# Designing a minibinder for a PTS sugar transporter subunit IIB

How can a small protein cover oily methionines while accommodating the charged lysine, arginine and glutamate side chains around them? That is the problem posed by this largely helical site on PTS sugar transporter subunit IIB from Priestia megaterium.

Target sequence: MIRIGLFNGGSMSDLMLLEKMGKYARENGVEAEIRGYAISEIENEVENIDVALLAPQLKFEMSSAQPLCIAKGVSMEVISAIDYRKMDGKKVLDDAIKLANTPTD

Starting binder, 90 residues: SEELTDEEELGWERLDEMGQVRRRLSRISEGPAEEFKRLFVRAVSEGDEEAAEEMFRVIRENLDVSDEEIEERKRKFKEFVRLWNKLYNQ

Computed backbone of the complex, before any changes:
Amino acid sequence: MIRIGLFNGGSMSDLMLLEKMGKYARENGVEAEIRGYAISEIENEVENIDVALLAPQLKFEMSSAQPLCIAKGVSMEVISAIDYRKMDGKKVLDDAIKLANTPTD
Amino acid sequence: SEELTDEEELGWERLDEMGQVRRRLSRISEGPAEEFKRLFVRAVSEGDEEAAEEMFRVIRENLDVSDEEIEERKRKFKEFVRLWNKLYNQ
């Protein structure tokens, strides 16, 4: 079970992307748990996830958030603006799983 | 990078409008705003007409909106659900 945290601003579009990712996982038997969090929760939640995704509207939080993820061995990536605008839940989920399965040195 | 089609842009406009409703609800109470979010997702993603009905009940009970505004929002919501299914659930 891969635990994916999507750090976001709580917009309706954030919710719809989360739902598309979750629906895809359920319908295709993907062993992933996808949960949304506010960026302010990241320090407390890094221990509970395997990969952190940052919504593109929060891309400037990367520099402060990424060290927290590195310290806990959690891979982090900003969701591509085009994938977000297209609501491509499958691609976002697939990329997160690849990131979670990439060995860290 | 790919540009959005006219239909995708219309869908984003409708999402923004629903976001404004959620923000109005949040300024009054978190409970109705969270209920609105859950009902919206069920109505759009599952095609749940009962969830849609309840969503508009939450709007009517918590916001000072006319019957005319409610009917217009219902019409736009039905069109949004059609657009969403066309774009993302084919």

All structures and binding outcomes here come from computation, not measurement. Each variant is made from, and compared with, the template: the best design so far. Changes are always in the binder.

## The helical binding face

What does W12I+F40M+W84Y do to the aromatic contacts? Binder Trp12 lies against target Ser13, Tyr84, Arg85 and Met87 and hydrogen-bonds to the Arg85 backbone. Binder Phe40 covers target Met12 and Met16, while binder Trp84 meets target Met16, Lys20 and Met87. The variant is predicted to bind far worse, and no reliable bound structure emerges. Losing so much ring surface probably hurts, though no single change can be blamed.

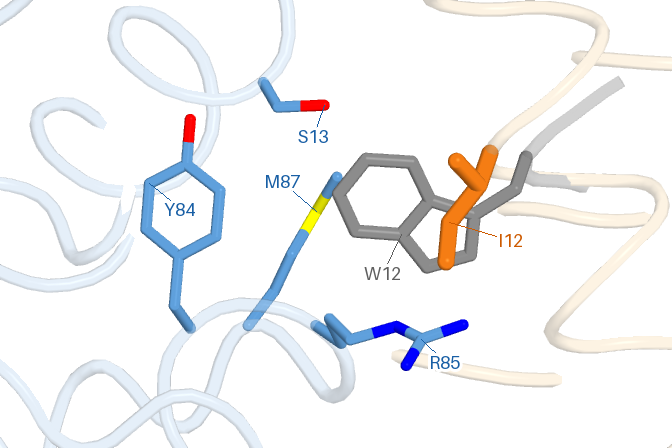
W12I beside target Ser13, Tyr84, Arg85 and Met87, with the old side chain gray, the new one orange and target residues blue. In every panel, a dashed line is a polar contact in that particular model; a bond that most other predictions lack is treated as absent in the text.

Does branching matter in L15I? Binder Leu15, in helix 1, rests on target Met12 and Ser13. Predicted affinity is lower. Isoleucine reaches the same partners, but binder Glu8 stops packing against target Lys86. Branching next to the backbone may fit this helix less well.

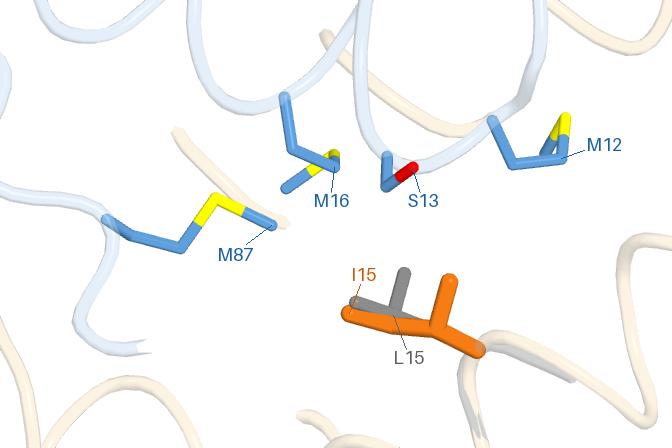
L15I with target Met12, Ser13, Met16 and Met87.

How do the polar changes E8Q+K37R+E46D fare? Binder Glu8 forms a salt bridge with target Lys86, binder Lys37 leans on target Leu15, and binder Glu46 sits near the like-charged target Glu19. The modelled interface deteriorates. Arg37 and Asp46 keep the old relationships, while Gln8 only grazes Lys86. The lost salt bridge is a plausible cause, but it is not tested alone.

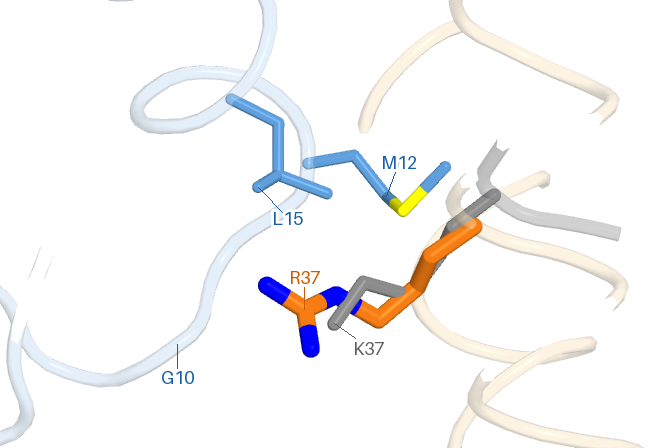
K37R with target Gly10, Met12 and Leu15.

## Around the target's loops

What follows from R22Q+A33V+G47Q? Binder Arg22, in helix 1, lies against target Met12; Ala33 and Gly47 have no lasting target contact. This variant is a better predicted binder and becomes the template. Gln22 keeps the Met12 contact and adds a hydrogen bond to the backbone of target Gly10, while Val33 and Gln47 remain uninvolved. A neutral amide may suit this loop, although the other changes could help indirectly.

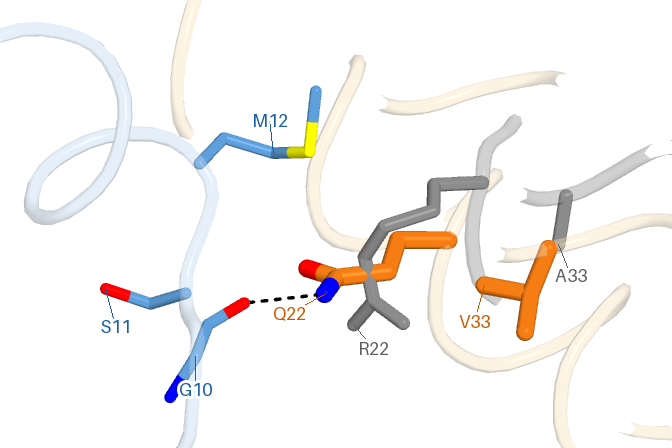
R22Q and A33V with target Gly10, Ser11 and Met12.

What happens with E8H+W12F? The binder's Glu8 pairs with target Lys86, and its Trp12 bonds to the target's Arg85 backbone. Predicted affinity is about the same, so the template stays. His8 only brushes Arg85 and Lys86, and Phe12 keeps the packing without the hydrogen bond. New contacts may compensate: binder Tyr88 bonds to the Arg85 backbone, and binder Met18 settles against target Met12.

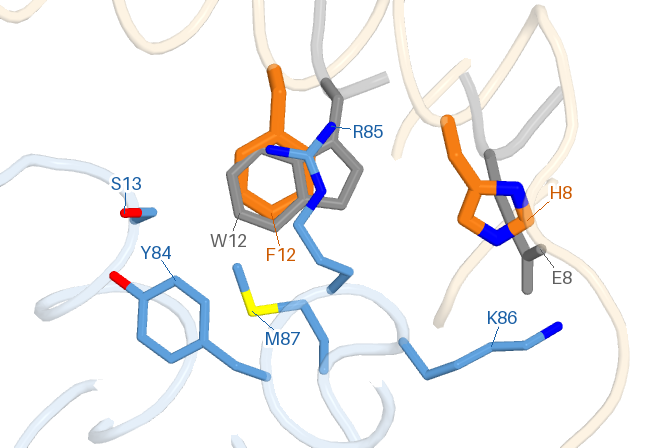
W12F and E8H with target Ser13, Tyr84, Arg85, Lys86 and Met87.

Does R27K register at the interface? Binder Arg27, in helix 1, has no persistent target contact. The modelled interface is essentially unchanged, and the change is not kept. Lys27 also stays clear of the target and preserves the charge, which probably explains the tie.

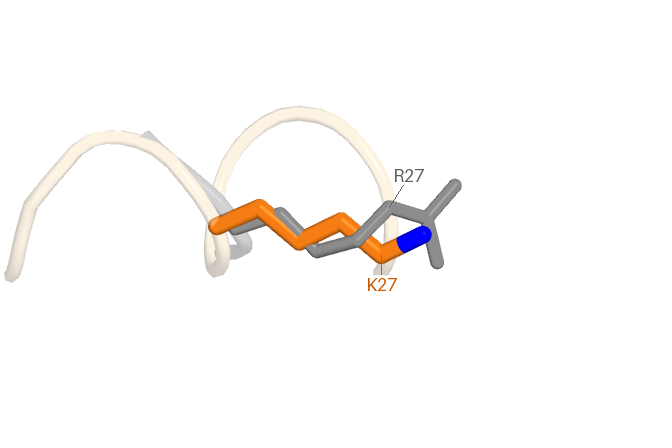
R27K, with no target residue close enough to draw.

And E8Q+W12F? This again replaces the binder's partners for target Lys86 and the Arg85 backbone. The variant is predicted to bind worse. Gln8 hardly reaches Lys86, and Phe12 packs without hydrogen bonding. The extra contacts seen with His8 do not appear, which may leave both losses uncompensated.

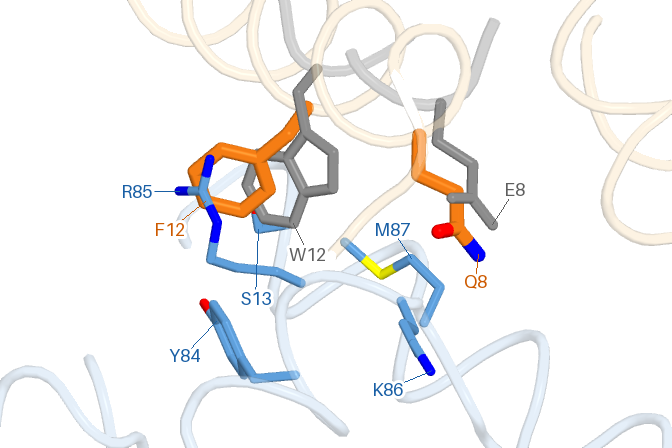
W12F and E8Q with target Ser13, Tyr84, Arg85, Lys86 and Met87.

## Facing the target's Glu19 and Lys20

How does V41Y sit in helix 2? In the template, binder Val41 touches target Leu15 and Glu19. The result is a poorer predicted binder. Tyrosine meets the same residues, but the hydrogen bond from binder Ser45 to Glu19 disappears. The bulky ring may disturb that neighbouring pair.

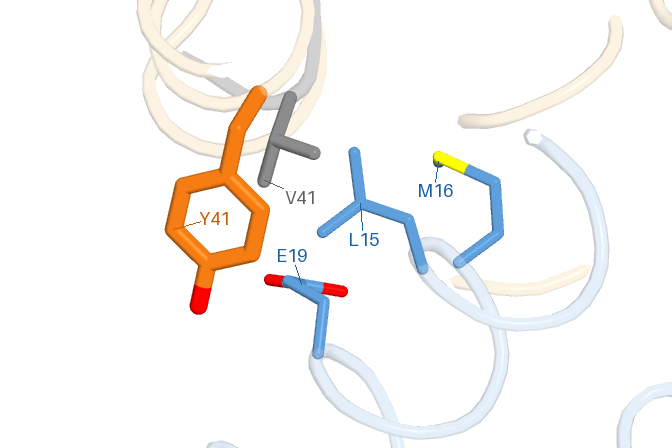
V41Y with target Leu15, Met16 and Glu19.

What about the phenylalanines of M18F+Y88F? Binder Met18 skims target Met12, and binder Tyr88, in helix 4, lies against target Lys20 and Met87. The modelled interface improves, and both changes enter the template. Phe18 still only skims Met12. Phe88 packs against target Lys86 and Met87, and its backbone hydrogen-bonds to Lys20. Dropping the hydroxyl may let the ring settle on these side chains' nonpolar parts, though Phe18 could also contribute.

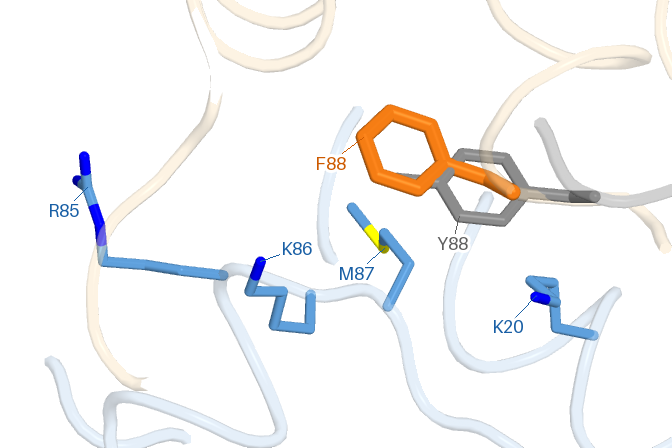
Y88F with target Lys20, Arg85, Lys86 and Met87.

What does S45L trade? Binder Ser45, in helix 2, touches and hydrogen-bonds to target Glu19. The variant has lower predicted affinity. Leucine contacts target Met16 and Glu19 but offers the carboxylate no side-chain hydrogen bond. The added packing apparently does not repay that loss.

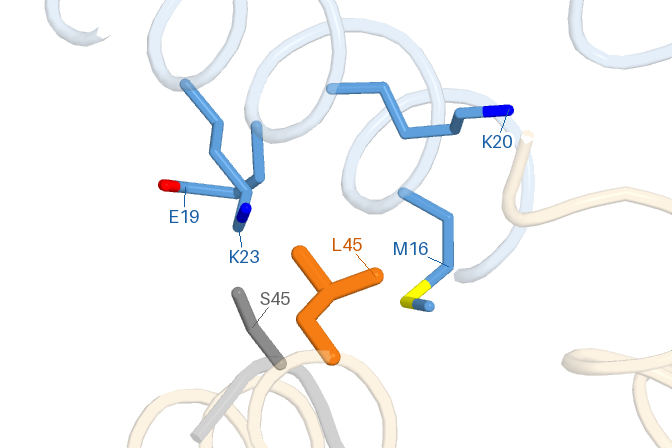
S45L with target Met16, Glu19, Lys20 and Lys23.

## The N-terminal loop and helix 1

How does S1Q+L15I behave? Binder Ser1 grazes target Ile82, and binder Leu15 rests on target Met12 and Ser13. Predicted affinity is far lower. Gln1 has no stable contact, while Ile15 keeps both partners. Isoleucine was already unfavorable alone on the starting design, but the contacts do not explain so large a drop.

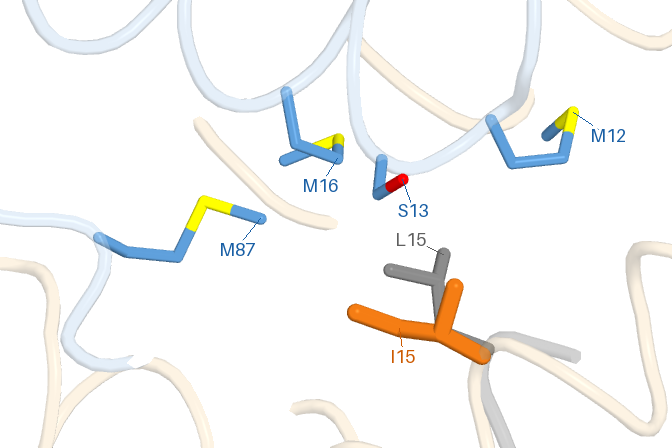
L15I with target Met12, Ser13, Met16 and Met87.

How does a polar ring compare, in L15H? Here only the binder leucine against target Met12 and Ser13 changes. The modelled interface deteriorates sharply. His15 makes no sustained target contact. Binder Leu4 also loses its packing on target Arg85 and Lys86, as does binder Glu8 on Lys86. Together with the isoleucine results, this suggests that leucine's shape and nonpolar surface help seat this end of the binder.

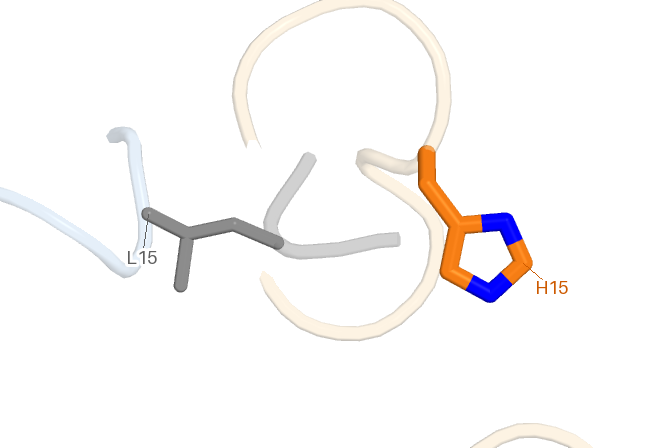
L15H, with the old binder laid onto the new pose and no target residue close enough to draw.

What does E3H do in the N-terminal loop? Binder Glu3 hydrogen-bonds to target Lys86 through its own backbone. The variant is predicted to bind about as well, and the template stands. His3 makes the same bond, so the side chain probably matters little.

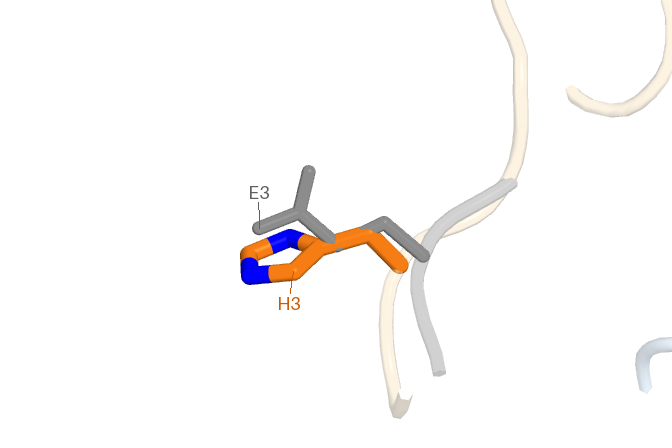
E3H, with no target residue close enough to draw.

## Helix 2 and the target's Arg85 region

What comes of reversing a charge with K37E? Binder Lys37, in helix 2, leans on target Leu15. The variant is predicted to bind better and becomes the template. Glu37 keeps that contact, and the backbone of binder Ser45 gains a hydrogen bond to target Lys23. Glu37 forms no salt bridge with the target, so the benefit may come from a small shift of the helix or from longer-range electrostatics.

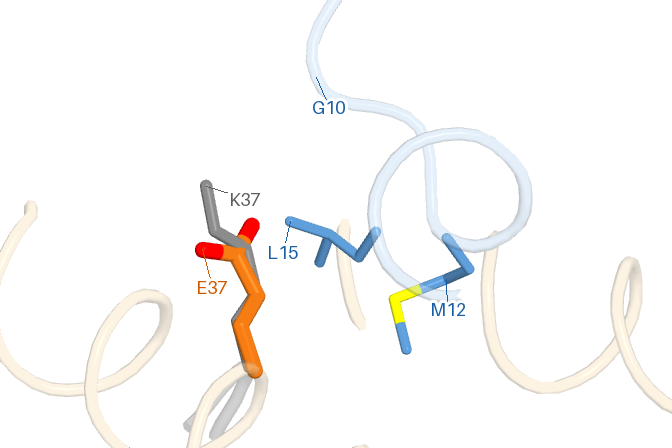
K37E with target Gly10, Met12 and Leu15.

How do the larger side chains of L4W+V41L+S45H fit? Binder Leu4 lies on target Arg85 and Lys86, binder Val41 touches target Glu19, and binder Ser45 bonds to Glu19 and Lys23. This is a poorer predicted binder. Trp4 keeps its partners, Leu41 shifts to target Leu15 and Met16, and His45 touches Met16 and Glu19 without either hydrogen bond. Binder Glu8 and Trp84 lose packing on target Lys86 and Lys20 respectively, although binder Glu46 moves away from the like-charged Glu19. The lost bonds may matter, but the changes cannot be separated.

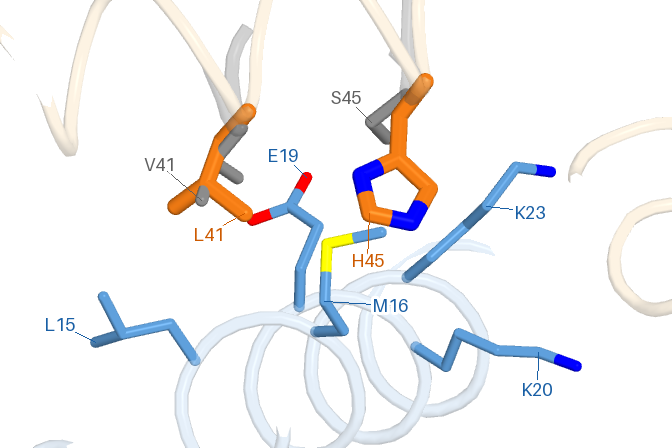
S45H and V41L with target Leu15, Met16, Glu19, Lys20 and Lys23.

What does W12F do alone? Binder Trp12 contacts target Ser13, Tyr84, Arg85 and Met87 and bonds to the Arg85 backbone. Predicted affinity is lower. Phe12 retains those neighbours but lacks the indole NH needed for the bond. Binder Glu2 trades target Ile82 for a salt bridge with Lys86, and binder Val41 reaches target Met16. Neither gain seems to replace the hydrogen bond, which Tyr88 supplied in the E8H+W12F variant.

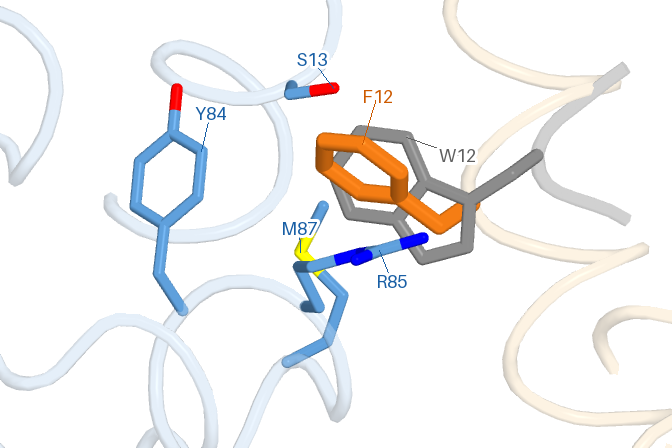
W12F with target Ser13, Tyr84, Arg85 and Met87.

## The whole interface

The best design carries M18F+R22Q+A33V+K37E+G47Q+Y88F. It is predicted to bind far better than the starting binder, and its interface is modelled with confidence.

Final sequence: SEELTDEEELGWERLDEFGQVQRRLSRISEGPVEEFERLFVRAVSEQDEEAAEEMFRVIRENLDVSDEEIEERKRKFKEFVRLWNKLFNQ

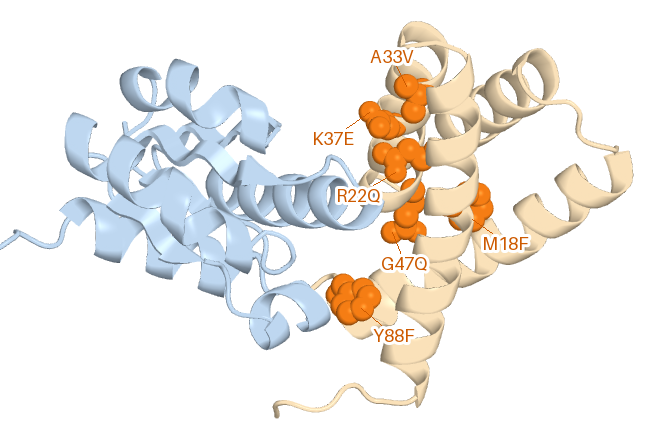
The final complex, with the target pale blue, the binder pale orange and side chains that differ from the start as orange spheres.

The predictions favor nonpolar cover for the target's methionines. Binder Leu15, Phe36 and Phe40 surround Met12; binder Phe40, Val44 and Trp84 cover Met16; and binder Trp12 and Phe88 meet Met87. Leucine at binder position 15 and tryptophan at 12 have the most direct support.

Around that core, they favor well-placed polar partners: the binder's Trp12 indole for the Arg85 backbone, Gln22 for the Gly10 and Met12 backbones, Glu8 for Lys86, and a small hydroxyl at position 45 for Glu19. Glutamate is preferred to lysine at binder position 37. Glu8, Gln22 and Phe88 were only tested alongside other changes, so their individual roles are less certain.

The predictions argue against isoleucine or histidine at binder position 15, bulky side chains at 41 or 45, and replacing the aromatics at 12, 40 and 84 together. Binder positions 3 and 27 appear to tolerate the changes tried.